# A minibinder for a BlaI/MecI/CopY family regulator

A phenylalanine sat among leucine, methionine and valine side chains in the helices of this binding site, with charged residues around the margins. The target was a BlaI/MecI/CopY family transcriptional regulator from a Gemmatimonadota bacterium, possibly a single domain of it, and the binder was an 88-residue helical protein. All structures and binding effects described here were computed, not measured.

Target sequence: MPATEKRSSLPTLTRTELDIMKILWREGRLGAREVHDRIGIPHDWAYSTTRTIIERMVKKELAKKRSFHGLNVYEAAISRARGLAGMVRDFAEGVLETEVAPVVSLFADANTLTPDEIAELYAVLEEPRA

Starting binder: SDEEKEEMAERVYAEIVEEEGADEEEKENLKKIVELMMRLMELMSKIINDEFTDEDTAKEYDEIKAELAKMKFFKEFLRKFGKYLRSR

The predicted pose of the binder on its target:
């Protein structure tokens, strides 16, 4: 069965999205107020701004919304490796003009990612693009 | 680590600067490119690992990307750096 490859559109996180994803990857499931306390207040955002950004991320399938005791809570919908895959690809192909796999090894040497994350990153970035 | 980044920079410098009797302009440009690439990688690591993406860090990253794309010997650097990466 031919694979119709859609993964050429790997998620590419904005800086704001990356920061929120870092919070969710690190801390797991959080309410919108908890996210706001960690990123919105330091950036001097209104609470409504933080909610708008998170809800947009849910629409983009970067985060999942769940109901917990009548309140919305949010968690990461993609792994850290998958969330960083677009950045790594853009760096390898756009800046270094080289194959992605050698660049992944560079990140492993810098101890930026765990061994499990490196393995996932290799898998994500080397998936066929039909 | 800082030591691993410095060691890589030294290996790239050695390979690029010593190669083929490059003239003084080329050597100076390649040294600058290596410095900027090492800084760029440092900034990318910070963007990935820091609790927040510091705005100055992200700005410097974007500025260095743009500067590298304009530099005269950047393609030659990329060829050599690609060989270094594949040889690791």
């Amino acid at each position: 069965m031919p694979a119709t490859e859609k993964r050429s559109s790997l998620p590419t996180l904005t800086r704001t999205e990356l920061d929120i994803m870092k919070i969710l990857w690190r801390e797991g499931r959080l309410g919108a107020r908890e996210v706001h306390d960690r990123i919105g207040i330091p950036h001097d955002w209104a609470y409504s701004t933080t909610r708008t950004i998170i809800e947009r991320m849910v629409k983009k399938e970067l985060a999942k919304k769940r109901s917990f005791h009548g309140l919305n809570v949010y968690e990461a919908a993609i792994s850290r490796a998958r969330g960083l895959a677009g950045m790594v690809r853009d760096f390898a192909e756009g800046v270094l003009e080289t194959e992605v796999a050698p660049v992944v090894s560079l990140f492993a040497d810098a101890n930026t990612l765990t061994p499990d994350e490196i393995a996932e990153l290799y898998a994500v970035l080397e998936e066929p693009r039909a | 680590s800082d030591e691993e980044k410095e060691e890589m920079a030294e290996r790239v410098y050695a390979e690029i600067v010593e190669e083929e009797g490059a003239d003084e302009e080329e050597k100076e440009n390649l040294k600058k490119i290596v410095e900027l690439m090492m800084r760029l990688m440092e900034l990318m690591s910070k963007i990935i690992n820091d609790e927040f993406t510091d705005e100055d860090t992200a700005k410097e990253y974007d500025e260095i990307k743009a500067e590298l794309a304009k530099m005269k010997f950047f393609k030659e650097f990329l060829r050599k750096f690609g060989k270094y990466l594949r040889s690791r």

At the outset, the binder's second helix lay against that phenylalanine, target F91, and its nonpolar neighbors. The following loop met target R15, D19, K22 and R26, while the fourth helix covered target L96 and L106. Each mutant was made from the working design, the best so far, and compared with it.

1. The swaps F52L and L78F together ranked lower than the starting design. In the binder's loop, L52 kept the phenylalanine's contact with target I39 and added D19. In its fourth helix, F78 stayed on target L96 but exchanged E97 for T98. The binder also moved, losing the hydrogen bond from its S45 to target T112. Neither swap could be blamed individually.

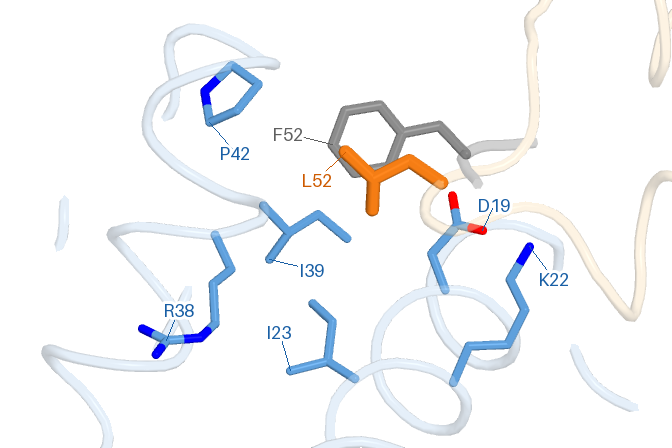
F52L near target D19, I23 and I39, with the old side chain in gray, the new one in orange and target residues in blue. Dashes in these pictures mark polar contacts in a single prediction; a bond that most other predictions lack is treated as absent in the text.

2. With E51T and F74M, predicted binding was weaker. Binder E51 had formed a salt bridge with target R26, which the short, neutral threonine could not replace. M74 reached target L96, but the binder settled differently and its M41 left target F91. The lost charge pair and the displacement may both have contributed.

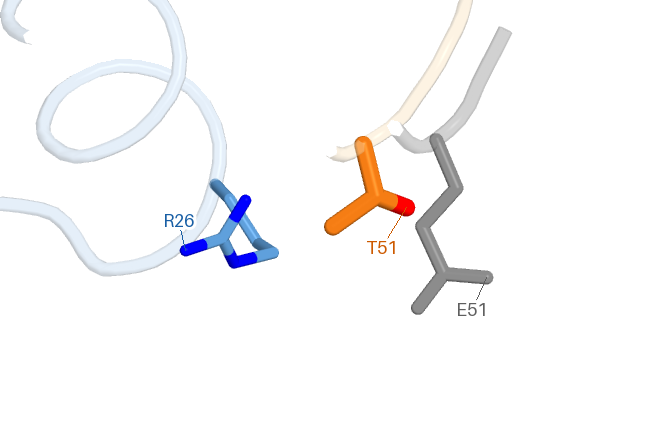
E51T beside target R26, with the old binder laid onto the new pose.

3. L78W alone ranked worse. The binder's leucine had rested against target L96 and E97, whereas the tryptophan mutant could not be placed reliably on the target. The large indole ring may have been a poor fit for this space.

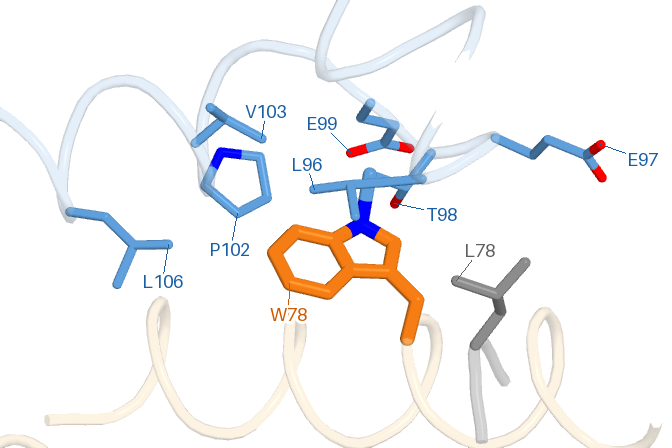
L78W near target L96, E97 and T98.

4. Predicted affinity rose with M41I, and this mutant became the working design. Isoleucine touched the same target residues as methionine, F91 and L106, while binder I48 lost contact with target M87. The contacts did not explain the gain, although a less flexible nonpolar side chain might pay a smaller price for being held in place.

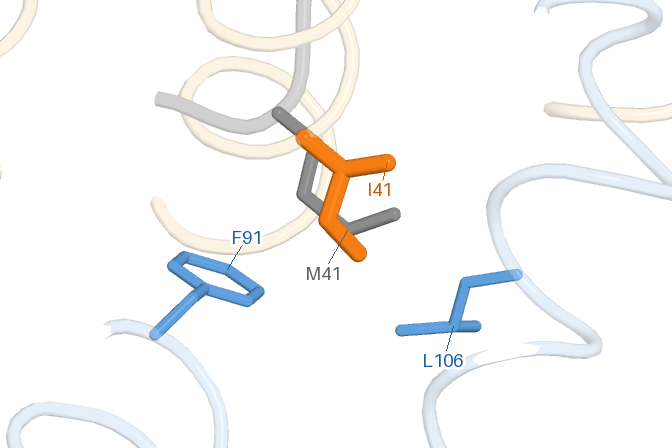
M41I beside target F91 and L106.

5. The mutant carrying S1Q and I48V scored far below the working design. Neither residue at binder position 1 engaged the target steadily. Valine at 48, one carbon shorter than isoleucine, retained target L84 and T112 but lost F107 and the backbone hydrogen bond to K22. This made I48V the likelier cause, though it was not tested alone.

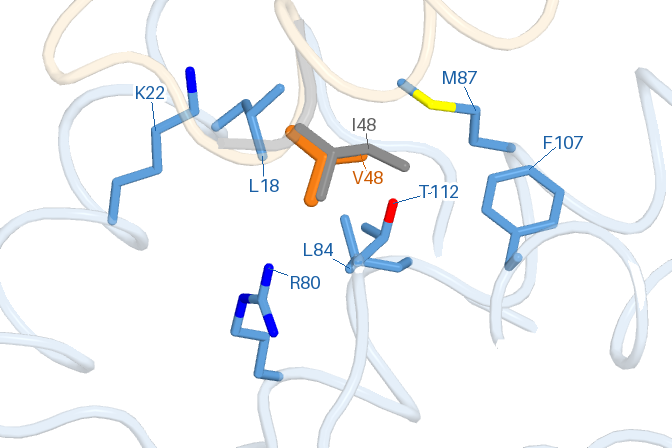
I48V among target K22, L84, F107 and T112.

6. M8L ranked lower. Methionine in the binder's first helix had lain against target L106, which the shorter leucine only grazed. Binder E4 also came close to the like-charged target D109, and binder S45 lost its hydrogen bond to target T112. In this setting, leucine appeared to support the surrounding contacts less well.

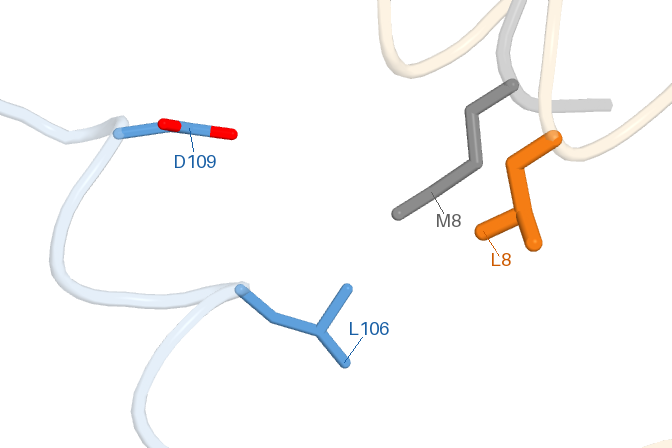
M8L near target L106 and D109.

7. Together, S45A and N49H strengthened predicted binding, and both were carried forward. Binder A45 replaced serine's hydrogen bond to target T112 with a packing contact. H49 gave up asparagine's contacts with target R80 and T112, instead lying against L113 and hydrogen bonding to E117. The binder's first helix also engaged further, E4 with target N111 and M8 with target A110. Broader coverage of this target loop probably helped, but the credit belonged to the pair.

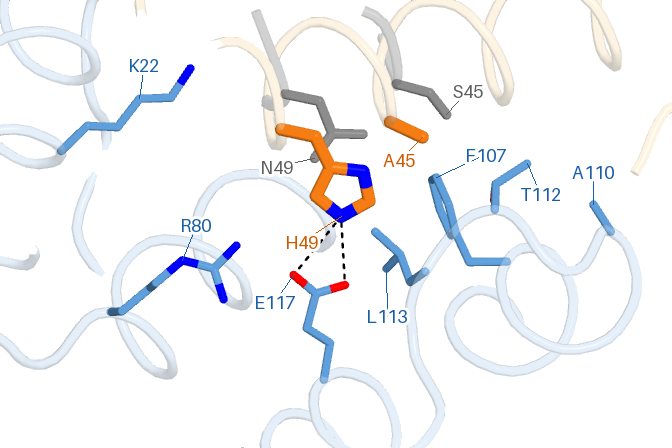
N49H and S45A near target R80, T112, L113 and E117.

8. Predicted affinity fell sharply with M37E and R86Y. Binder E37 still touched target L96, but now set a carboxylate against a hydrocarbon side chain, probably an unfavorable pairing. Y86 lost the arginine's marginal contacts with target T98 and E99. The binder changed position as well, separating its E4 from target N111 and its M8 from target L106.

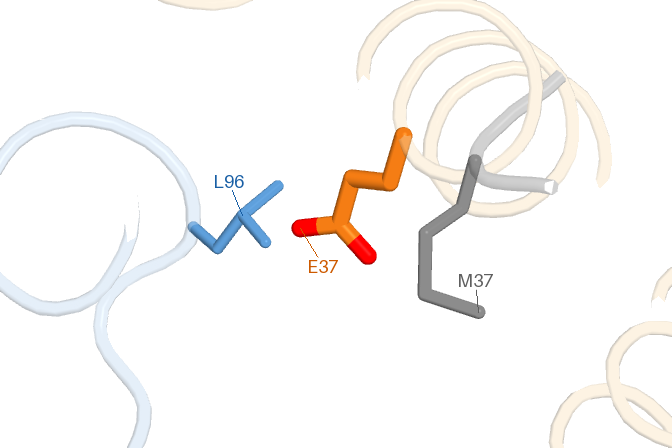
M37E beside target L96.

9. I48V combined with H49R ranked far worse. Binder V48 kept target L84 but lost M87, L113 and the backbone bond to K22. Although arginine could in principle pair with target E117, R49 preserved neither that residue's hydrogen bond nor the packing against L113, and only brushed target K22 and T112. Both swaps thus removed contacts, and their shares of the loss were unclear.

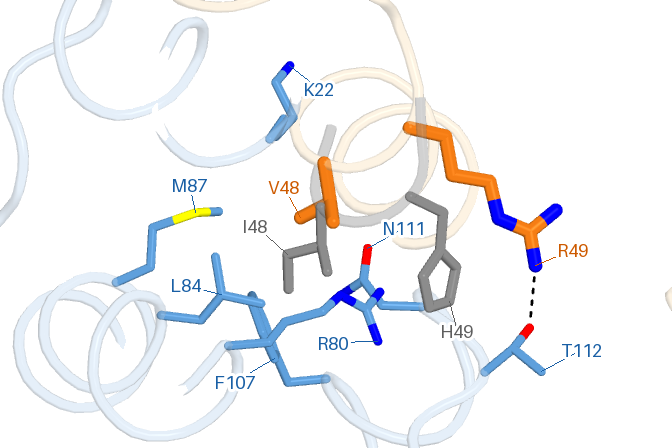
I48V and H49R near target K22, L84, M87 and T112.

10. For T53Y, predicted binding was weaker. Binder T53 had hydrogen bonded to target D19 through both backbone and side chain. Tyrosine retained the backbone bond and the contact with target R15, and reached H43, but lost the side-chain bond. Binder M44 also left target M87. A small hydroxyl-bearing residue seemed better suited to the nearby aspartate.

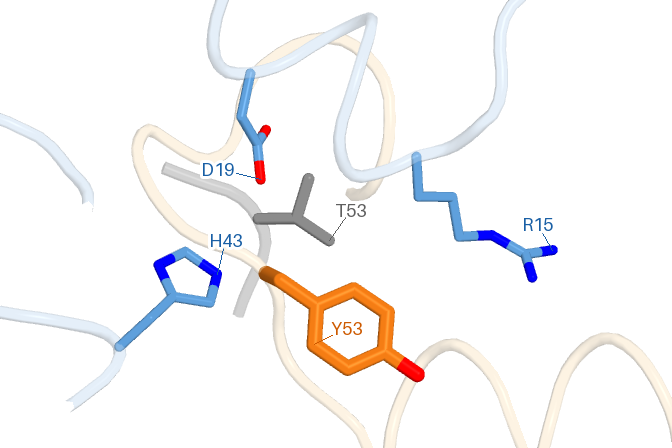
T53Y among target R15, D19 and H43.

11. The I47V and E55K mutant scored below the working design. Binder V47 preserved the backbone hydrogen bond to target K22, and position 55 had no lasting target contact with either charge. Farther away, the binder's first helix lost contacts with target N111 and D109. The local contacts offered no clear explanation.

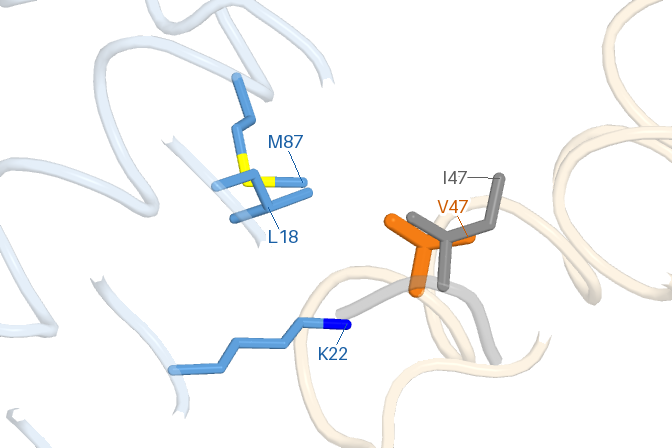
I47V near target L18, K22 and M87.

12. L40K with L85F ranked far lower, and the modelled complex had no dependable arrangement. Binder L40 had lain against target F91, while binder L85 had lightly touched target T98, P102, V103 and L106. A charge introduced beside the aromatic ring was a plausible cause, but the bulkier F85 could also have interfered.

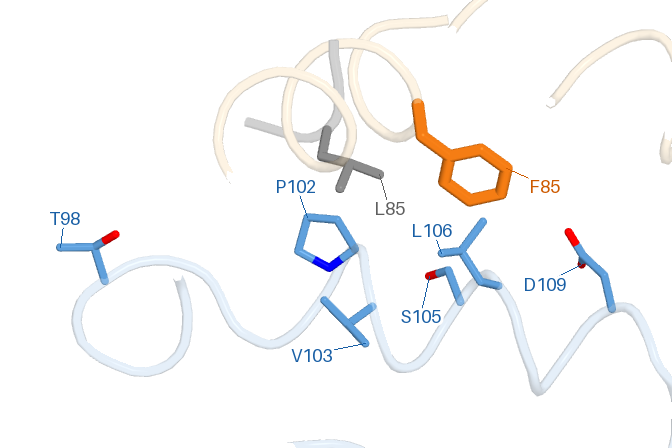
L85F near target T98, P102, V103 and L106.

13. G82S and R88L together lowered predicted affinity. Binder S82 gained a hydrogen bond to target T98. At the binder's C terminus, however, leucine could reproduce neither arginine's salt bridge with target D109 nor its hydrogen bond to S105. These losses probably outweighed the new bond.

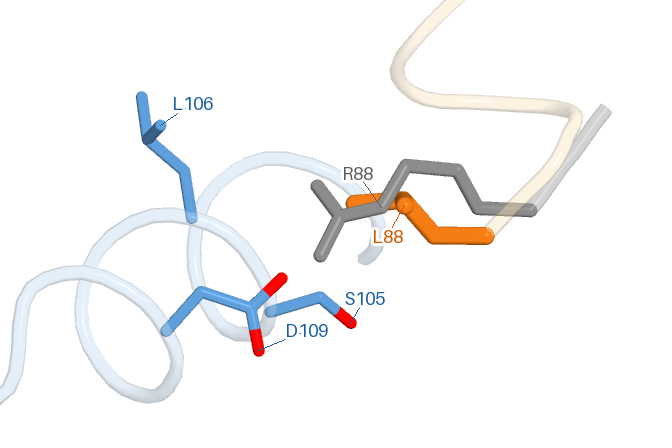
R88L near target S105, L106 and D109.

14. D50E left the ranking essentially unchanged and was not retained. This binder loop residue bonded to target K22 through its backbone both before and after the swap, which probably explained why a longer acidic side chain mattered so little.

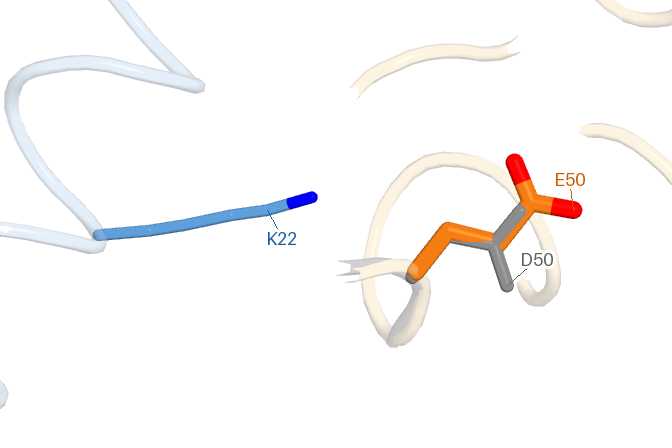
D50E beside target K22.

15. With R11E and D50P, the mutant ranked far worse, and its placement on the target was uncertain. Binder R11 had been in faint contact with target D109, so glutamate may have introduced repulsion. Proline restricts backbone geometry and may have distorted the binder loop where D50 had bonded to target K22. The two effects could not be separated.

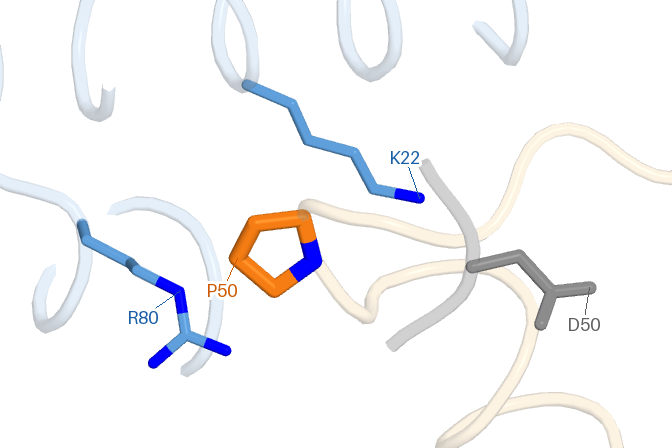
D50P near target K22 and R80, with the mutant laid onto the earlier design's pose.

16. Predicted binding was much weaker after the single swap I48S. Serine formed a hydrogen bond to target N111 but gave up isoleucine's packing against L84, M87 and L113, along with the backbone bond to K22. The binder was displaced, and its I41 left target F91. Taken with the valine mutants, this suggested that position 48 needed enough nonpolar bulk to seat the end of the helix.

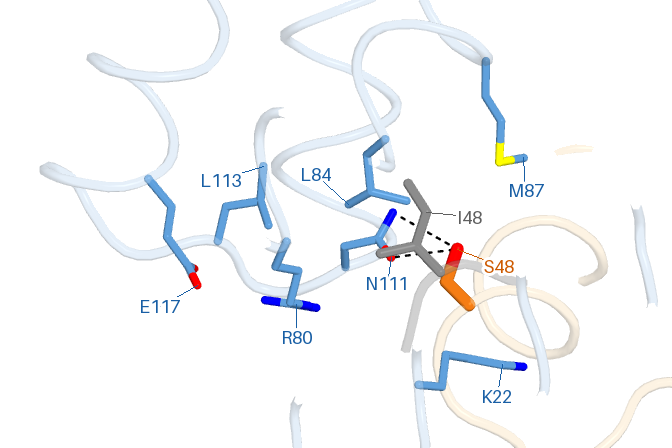
I48S among target K22, L84, M87, N111 and L113.

17. M8L paired with M44L ranked higher and became the new working design. Binder L8 kept methionine's contacts with target L106, D109 and A110. L44 retained target F91 and F107 while releasing M87 and V88, and binder I47 gained target R15. These contacts did not readily explain the improvement. M8L had ranked lower alone, but before the swaps at 45 and 49, so the gain could not be assigned to M44L.

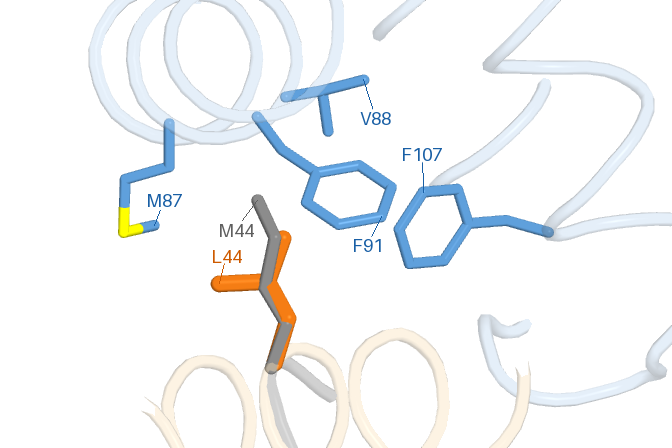
M44L among target M87, V88, F91 and F107.

18. L8W and I41E scored below the working design. Despite its size, binder W8 touched only target L106, losing D109 and A110. Binder E41 gained a hydrogen bond to target T112 and stayed near F107, but lost F91 and L106. The bond probably could not repay the lost packing and the cost of putting a charge in nonpolar surroundings, although W8 may have shared the blame.

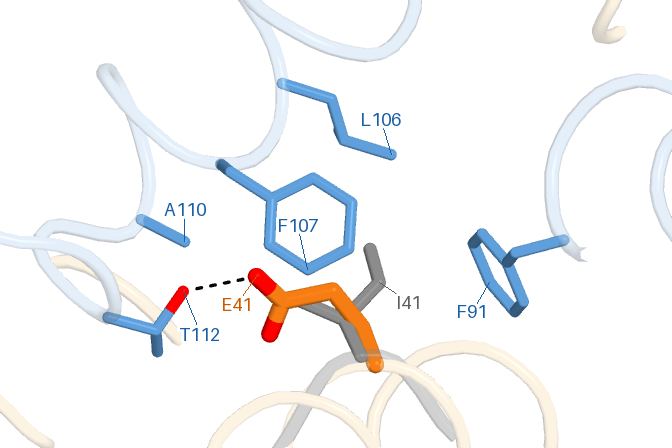
I41E among target F91, L106, F107 and T112.

19. M38K caused a large fall in predicted affinity. Binder M38 had only skimmed target A110, and lysine made no persistent target contact. Yet binder E4 lost target N111, and binder K5 lost target A110. The methionine may have helped position the binder's first helix, since its own slight contact hardly accounted for the result.

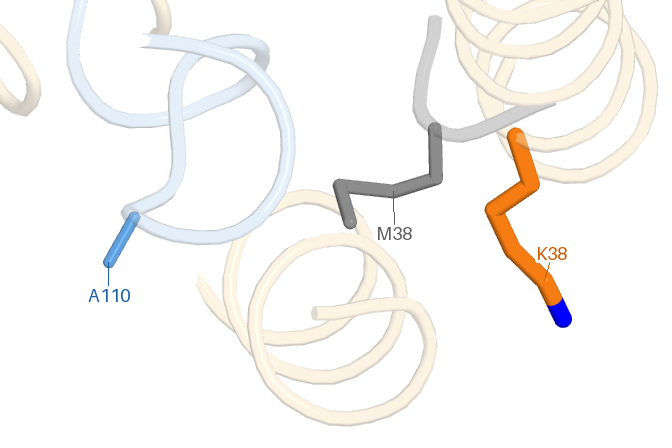
M38K near target A110.

The best design overall was mutant 17, which carried M8L, M41I, M44L, S45A and N49H. It ranked far better than the starting binder, and its interface was predicted with confidence.

Final binder: SDEEKEELAERVYAEIVEEEGADEEEKENLKKIVELMMRLIELLAKIIHDEFTDEDTAKEYDEIKAELAKMKFFKEFLRKFGKYLRSR

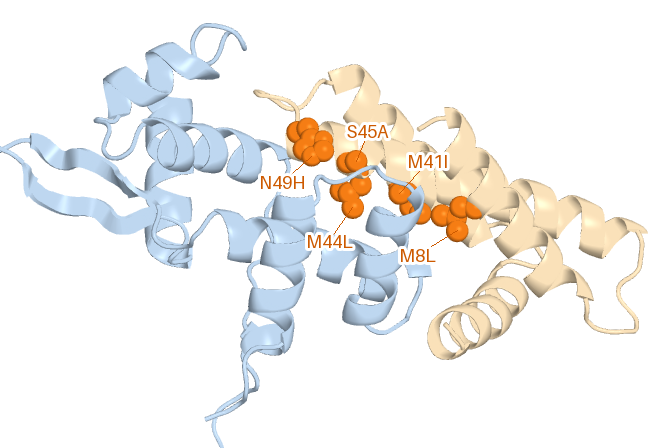
The whole final complex, with the target in pale blue, the binder in pale orange and side chains that differ from the start as orange spheres.

For this target, the predictions favored a nonpolar face on the binder's second helix. L40, I41 and L44 surrounded target F91, with the latter two also reaching F107, while I48 met target L84, M87 and L113. Isoleucine was preferred to methionine at 41, and every mutant with a smaller residue at 48 ranked far lower. Binder M37, L78 and F81 covered target L96, and the binder's A45 and H49 were favored as a pair beside target T112, L113 and E117.

At the margins, the favored design matched polar groups to specific partners: binder E51 to target R26, T53 to target D19, and R88 to target D109. Backbone bonds from binder positions 47, 48 and 50 held target K22, with either acidic residue tolerated at 50.

The predictions argued against shrinking binder position 48, placing lysine at 38, or enlarging 53 to tyrosine or 78 to tryptophan. On the less certain evidence of paired swaps, they also disfavored charges at 37, 40 and 41, proline at 50, and removal of the salt bridges made by 51 and 88.